# Mutating a nanobody against a Brucella transcriptional regulator

The target is a helix-turn-helix transcriptional regulator from Brucella.

Target sequence: MAAKQARSSDRHSSKLYLHEWLKKKQLTAEGLAEKLNTSKSVVSKLANGRQQYTQDWLERISFVFNCDPVALLRDPDCESADEILKKLDKDARERALKVLKALT

Starting nanobody, numbered sequentially rather than by an antibody scheme: EVQLVESGGGVVQPGGSLRLSCAASGSISRRRIMAWYRQAPGKQRELVALILTSGGTDSADSVKGRFTISRVNAKDTVYLQMNSLRPEDTALYYCYMRQYRGYTPTNYWGQGTLVTVSS

The predicted pose of the binder on its target:
Amino acid sequence: MAAKQARSSDRHSSKLYLHEWLKKKQLTAEGLAEKLNTSKSVVSKLANGRQQYTQDWLERISFVFNCDPVALLRDPDCESADEILKKLDKDARERALKVLKALT
Amino acid sequence: EVQLVESGGGVVQPGGSLRLSCAASGSISRRRIMAWYRQAPGKQRELVALILTSGGTDSADSVKGRFTISRVNAKDTVYLQMNSLRPEDTALYYCYMRQYRGYTPTNYWGQGTLVTVSS
Repeated sequence: MAAKQARSSDRHSSKLYLHEWLKKKQLTAEGLAEKLNTSKSVVSKLANGRQQYTQDWLERISFVFNCDPVALLRDPDCESADEILKKLDKDARERALKVLKALT
Repeated sequence: EVQLVESGGGVVQPGGSLRLSCAASGSISRRRIMAWYRQAPGKQRELVALILTSGGTDSADSVKGRFTISRVNAKDTVYLQMNSLRPEDTALYYCYMRQYRGYTPTNYWGQGTLVTVSS
């Protein structure tokens, strides 16, 4: 419902990018549910935000995806700063690091 | 680095019990999952049970109700209590740890401890 903003966890929680992660890992919601020993309904509710994710859910899902639990809270197609820096030559990396440090 | 040392394997009759231990040492993160896997001859290694950072647990359907994973928080030791053992539980049992430092997990495996269930 449009009034779901009253649920405190939805307002205090980052978006779970579960749909995007499933696509990246070429895994269906049913396939993930089997690996998590849970139902497709639970996985769908987590993906849609109809069920709150918990730290335990993030750890369980990230275990299947072989990633840090926090990575699930970012779009998997958005490269991390570390990944972007590794692709840069030495001069470009130094310039990018200066920009990043200035923002802190 | 992390080292994992399993113990407690052996030969038991069907219906018997064993308790496996896995002691972790080295540079251990508080953010970690520990687990037991097993591999029977000619089969793929499979997850048996895991324990999350929080202490929450899960186990494979094939061992649910018979096997219990637990952890002693202060000693970085995880146990697998195996009850009502069956011949199909015969396998090499591996301790596993995944820990998190930044966004890249690091995985560690023990050498395995053999469990044989036979009459």

Every structure and binding effect described here is predicted by computation, not measured.

1. Q: Does the R31H variant hold on to the target more tightly? A: Seemingly not; its predicted grip loosens. Arg31, in the binder's CDR1 loop, forms a salt bridge with target Asp68. Histidine is shorter and mostly uncharged, so it probably cannot replace that pairing, although the variant has no reliable pose to inspect. The starting design remains the parent sequence, which changes only when a variant improves on it.

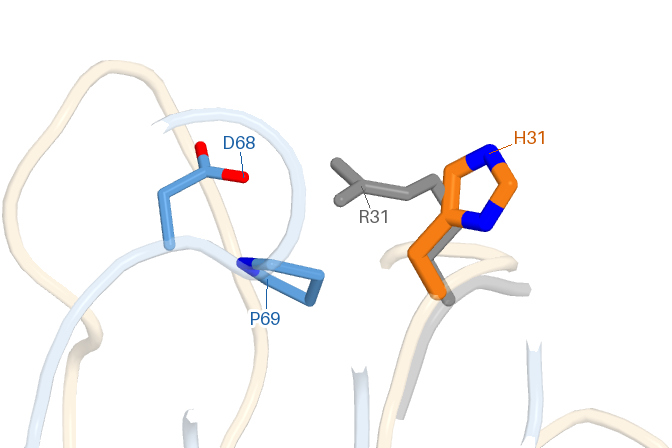
R31H with target Asp68 and Pro69, showing the old side chain in gray, the new one in orange and target residues in blue. Here and below, any dashes link polar atoms that lie close in one sampled model; the description keeps to bonds found in a majority of the models.

2. Q: Does Y100R make the binder stick better to the target? A: No, predicted binding gets worse. Tyr100 in CDR3 rests against target Asp68 and Pro69. Arginine makes a salt bridge with Asp68 but leaves Pro69. The pose shifts, bringing binder Tyr37 and Leu47 onto target Phe63, while binder Arg31 loses its own bridge to Asp68. The new charge pair appears merely to replace an existing one.

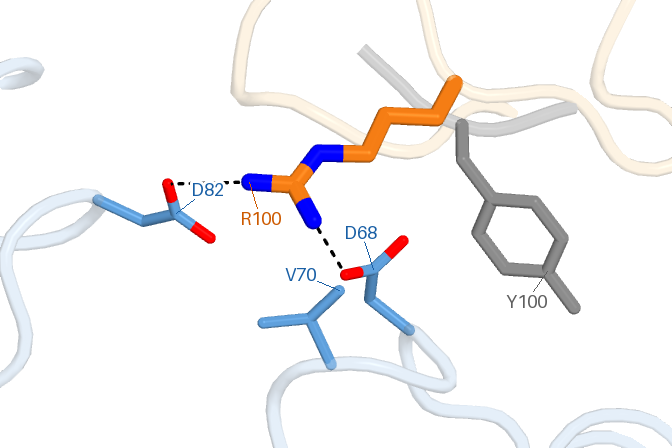
Y100R with target Asp68, Val70 and Asp82, the old binder overlaid on the new pose.

3. Q: Does the G56K variant still hold on to the target as well as before? A: Yes, about as well in the prediction. Gly56 in CDR2 has no consistent partner, and lysine only grazes target Asp56. Opposite charges that meet so loosely seem to add little, and the mutation is not kept.

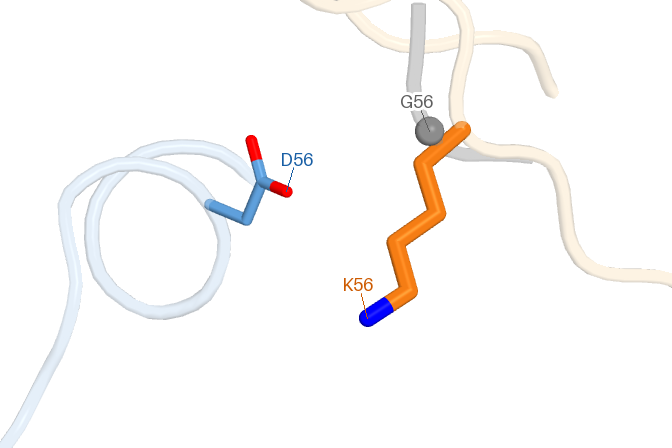
G56K beside target Asp56.

4. Q: I need a binder at least as good as the parent sequence. Does I33R clear that bar? A: No, it is predicted to fall short. Ile33 in CDR1 lies against target Glu59 and Phe63. The arginine variant cannot be placed with confidence, but a long, charged side chain plausibly fits badly where a compact, nonpolar one meets an aromatic ring.

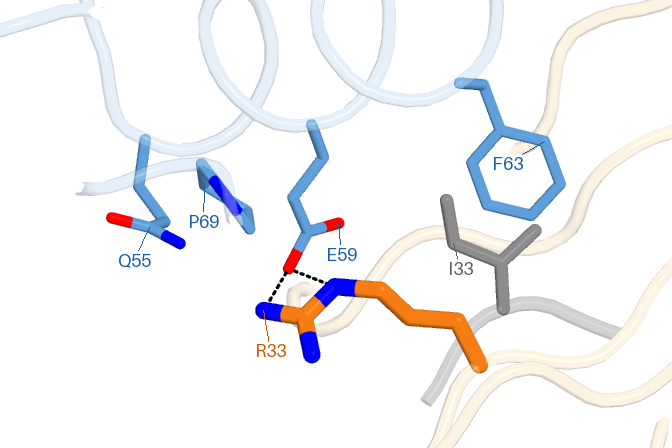
I33R with target Gln55, Glu59, Phe63 and Pro69.

5. Q: Does G102N render the binder less effective? A: No; it is predicted to bind about equally well. Gly102 in CDR3 only brushes target Asp68, and asparagine finds no lasting contact. Little is lost or gained, so glycine stays.

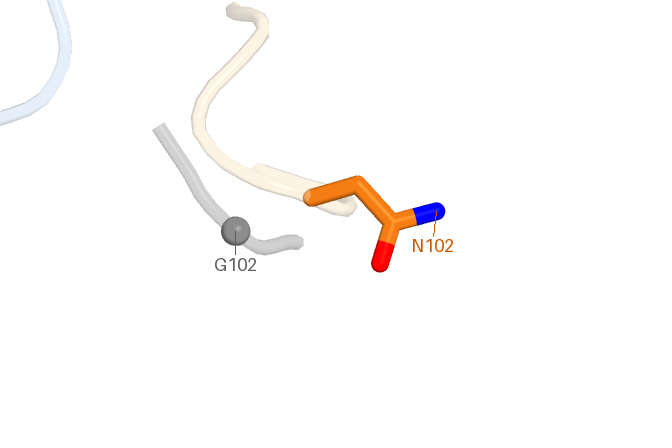
G102N, with no target residue near enough to draw.

6. Q: If you try G56D, what outcome for binding would you anticipate? A: A predicted decline. Where the binder's glycine has no regular contact, aspartate puts a negative charge near target Asp56. Since lysine is tolerated here, repulsion is a likelier cause than size. A new hydrogen bond from binder Asn107 to target Asn66 does not compensate, and the variant is dropped.

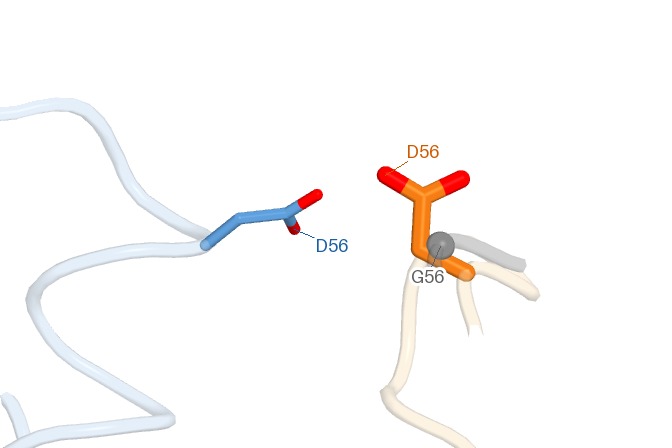
G56D beside target Asp56.

7. Q: Does the S54R variant hold on more tightly? A: Seemingly not; its modelled grip stays similar. Ser54 in CDR2 hydrogen-bonds to target Asp56, whereas arginine just skims Gln55 and Asp56. The backbones of binder Thr57 and Ser59 gain hydrogen bonds to target Arg60 and Asn37, respectively, perhaps offsetting the loss. Serine stays.

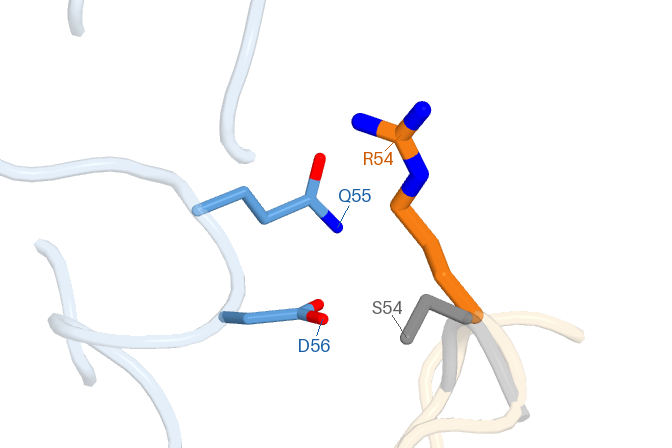
S54R with target Gln55 and Asp56, the old binder overlaid on the new pose.

8. Q: In your view, does R98H make the binder stick better? A: Yes, it improves predicted binding. Arg98 in CDR3 lies against target Phe63 and Asn66, hydrogen-bonding to Asn66 and the backbone of Ser62 and Phe63. Histidine keeps the packing and trades those bonds for one to the target's Cys67 backbone. Binder framework residues Tyr37 and Leu47 now reach Phe63, and binder Tyr100 meets target Glu59. The shorter side chain may let the surfaces settle closer. R98H enters the parent sequence.

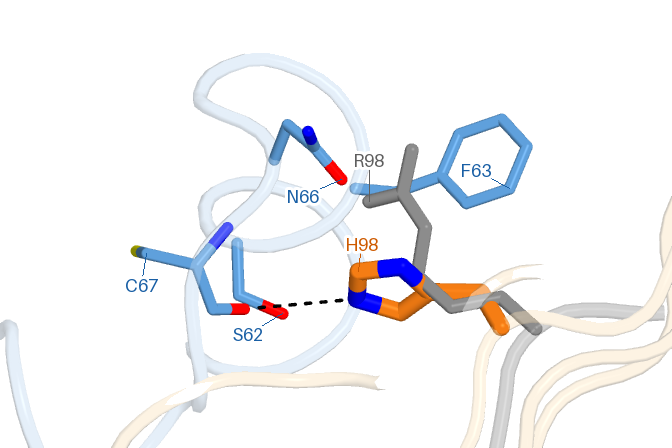
R98H with target Ser62, Phe63, Asn66 and Cys67.

9. Q: Does the S54D variant still hold on as well as before? A: No, it is predicted to hold less well. Serine's hydrogen bond to target Asp56 gives way to two neighbouring negative charges, which probably repel. Binder Tyr100 gains a hydrogen bond to target Ser62, but binder Leu47, His98 and Tyr100 lose their respective contacts with target Phe63, Cys67 and Glu59. The mutation is discarded.

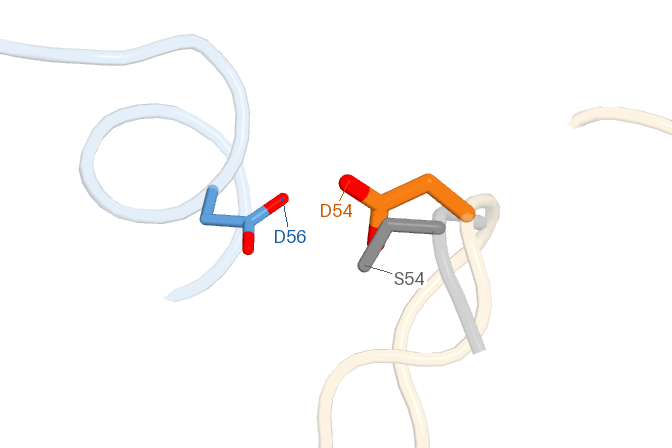
S54D beside target Asp56.

10. Q: Is the L52Q variant at least as good as the parent sequence? A: Yes, its computed binding roughly matches it. Leu52 in CDR2 sits against target Asp56 and Arg60. Glutamine preserves this and adds hydrogen bonds to target Glu59 and the Asp56 backbone, while binder Leu50 reaches Arg60. However, binder Tyr37 and Leu47 leave target Phe63, possibly cancelling the gains. Leucine stays.

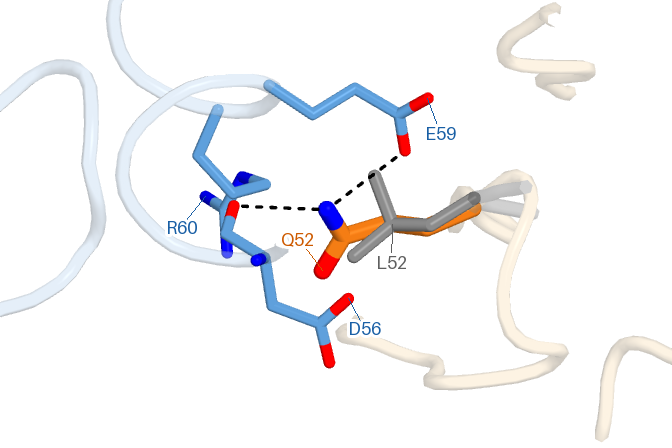
L52Q with target Asp56, Glu59 and Arg60.

11. Q: With His98 in the binder, does Y100R render it less effective? A: Yes, it is predicted to bind less effectively. Tyrosine contacts target Glu59, Asp68 and Pro69; arginine instead lies against Asp68 and Val70 and forms salt bridges with Asp68 and Asp82. Binder His98 also loses its packing against target Phe63 and Asn66. The added charge pairs apparently cannot repay the lost fit, so tyrosine stays.

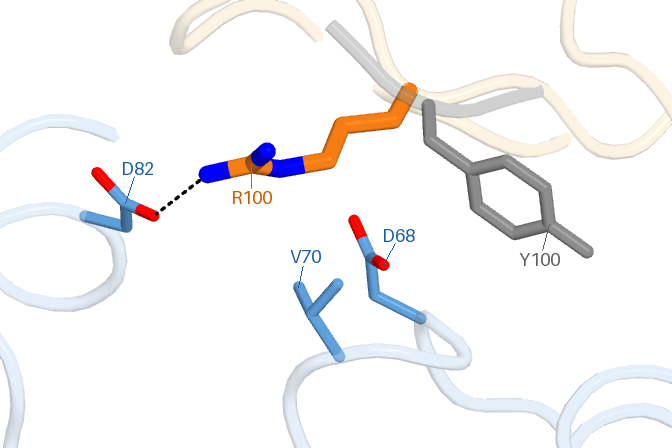
Y100R with target Asp68, Val70 and Asp82, the old binder overlaid on the new pose.

12. Q: What would you anticipate from D58E and G102S together? A: Essentially no change in predicted binding. In CDR2, glutamate keeps Asp58's salt bridge with target Arg60 and also leans against that residue. In CDR3, serine loses glycine's faint contact with target Asp68. Binder Asp61 gains a hydrogen bond to target Asn37, but neither mutation is carried forward.

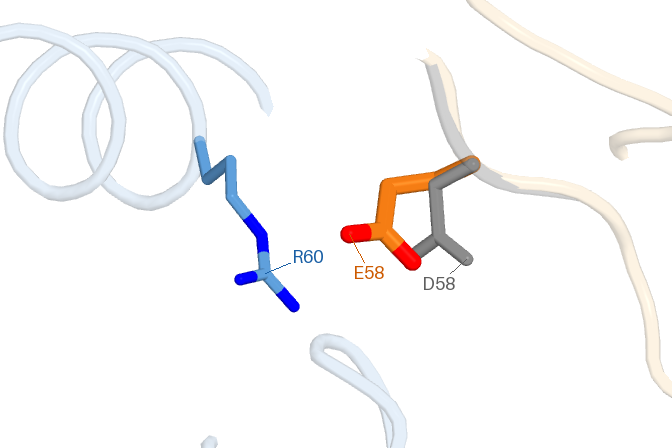
D58E with target Arg60, the old binder overlaid on the new pose.

13. Q: Does the variant with H98Q and Y103G hold on more tightly? A: Seemingly yes, according to the prediction. Binder Gln98 stays against target Phe63 and hydrogen-bonds to Asn66, giving up histidine's packing against Asn66 and bond to the Cys67 backbone. Binder Tyr103 by now only grazes target Asp68, Arg74 and Asp82, and glycine just brushes Asp68. Nearby in CDR3, the Gly102 backbone gains a hydrogen bond to Asp68, and Tyr100 exchanges its contact with target Glu59 for a bond to Ser62. The loop may seat more easily, though neither mutation can be credited alone. Both join the parent sequence.

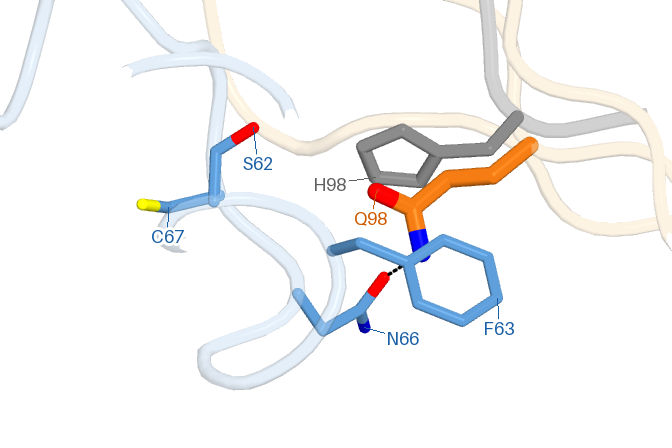
H98Q with target Ser62, Phe63, Asn66 and Cys67.

14. Q: Does S54T make the binder stick better? A: Yes, modelled binding improves. Threonine retains serine's hydrogen bond to target Asp56 and adds packing against Gln55 and Asp56, plausibly through its extra methyl group. Binder Leu52 and Thr53 also settle against target Glu59, and binder Gln98 bonds to the target's Phe63 backbone. S54T is kept.

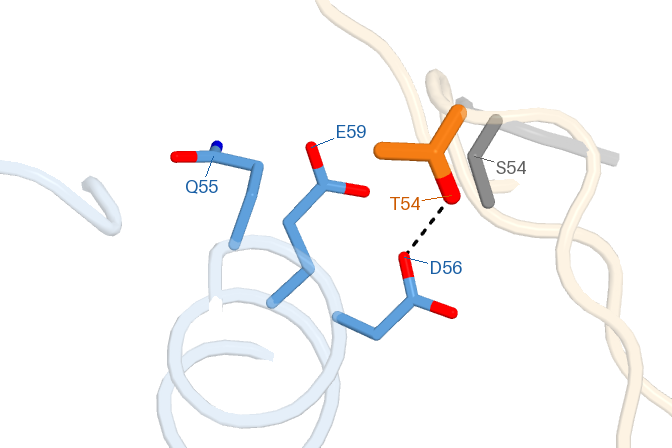
S54T with target Gln55, Asp56 and Glu59.

15. Q: Does the T53Y variant still hold on as well as before? A: No, its predicted hold is far weaker. Thr53 in CDR2 rests against target Glu59 and hydrogen-bonds to it through both backbone and side chain. Tyrosine keeps all but the side-chain bond. Binder Gly102 loses its bond to target Asp68, while binder Tyr100 gains one to target Ser62. The rigid ring may be hard to accommodate, but the contacts do not fully explain so large a drop. The variant is set aside.

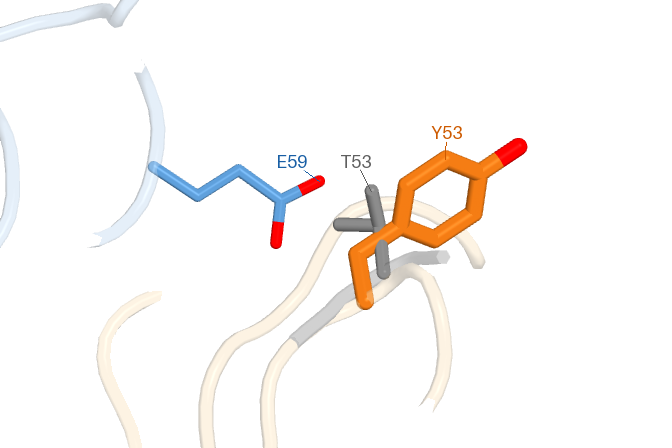
T53Y beside target Glu59.

16. Q: I need a binder at least as good as the parent sequence. Does T53M clear that bar? A: Yes, and it is predicted to surpass it. Methionine also gives up threonine's side-chain bond to target Glu59, so that loss alone is unlikely to explain the tyrosine result. It keeps the backbone bond and packing and reaches target Pro69, while the backbone of binder Thr54 gains a bond to Glu59. A flexible, nonpolar chain seems to suit this spot, and T53M is kept.

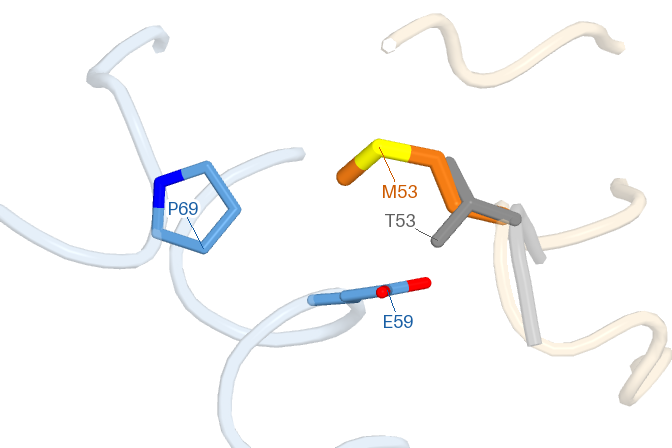
T53M with target Glu59 and Pro69.

The best design carries T53M, S54T, R98Q and Y103G, has a confidently modelled interface, and is predicted to bind far better than the start: EVQLVESGGGVVQPGGSLRLSCAASGSISRRRIMAWYRQAPGKQRELVALILMTGGTDSADSVKGRFTISRVNAKDTVYLQMNSLRPEDTALYYCYMQQYRGGTPTNYWGQGTLVTVSS

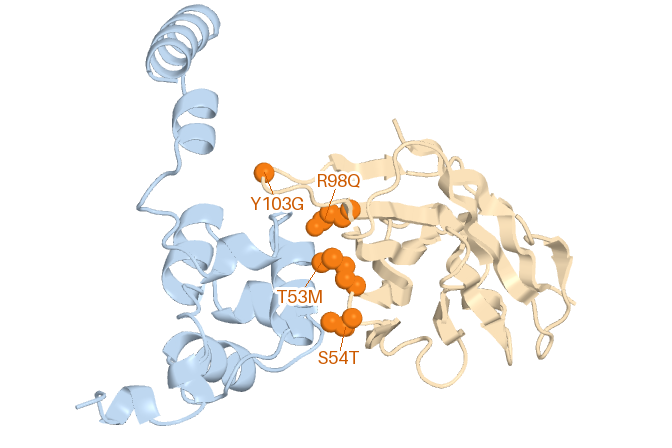
The final complex, with the target in pale blue, the binder in pale orange and side chains that differ from the start as orange spheres.

The predictions favor a binder that surrounds target Phe63 with nonpolar and aromatic side chains, here Ile33, Ala35, Tyr37, Leu47, Leu50 and Tyr96. Salt bridges flank this patch, from binder Arg31 to target Asp68 and from an acidic residue at binder position 58 to target Arg60.

In CDR2, they favor leucine or glutamine at 52, flexible methionine at 53 to span target Glu59 and Pro69, and threonine at 54 to both touch and hydrogen-bond to target Asp56. In CDR3, they favor tyrosine at 100 against target Asp68 and Pro69, and a polar residue shorter than arginine at 98, with glutamine alongside Gly103 faring best.

They disfavor aspartate at binder positions 54 and 56, near target Asp56, along with histidine at 31, arginine at 33 or 100, and especially tyrosine at 53. Extra hydrogen bonds or salt bridges tend to bring little predicted benefit when packing around target Phe63 is lost.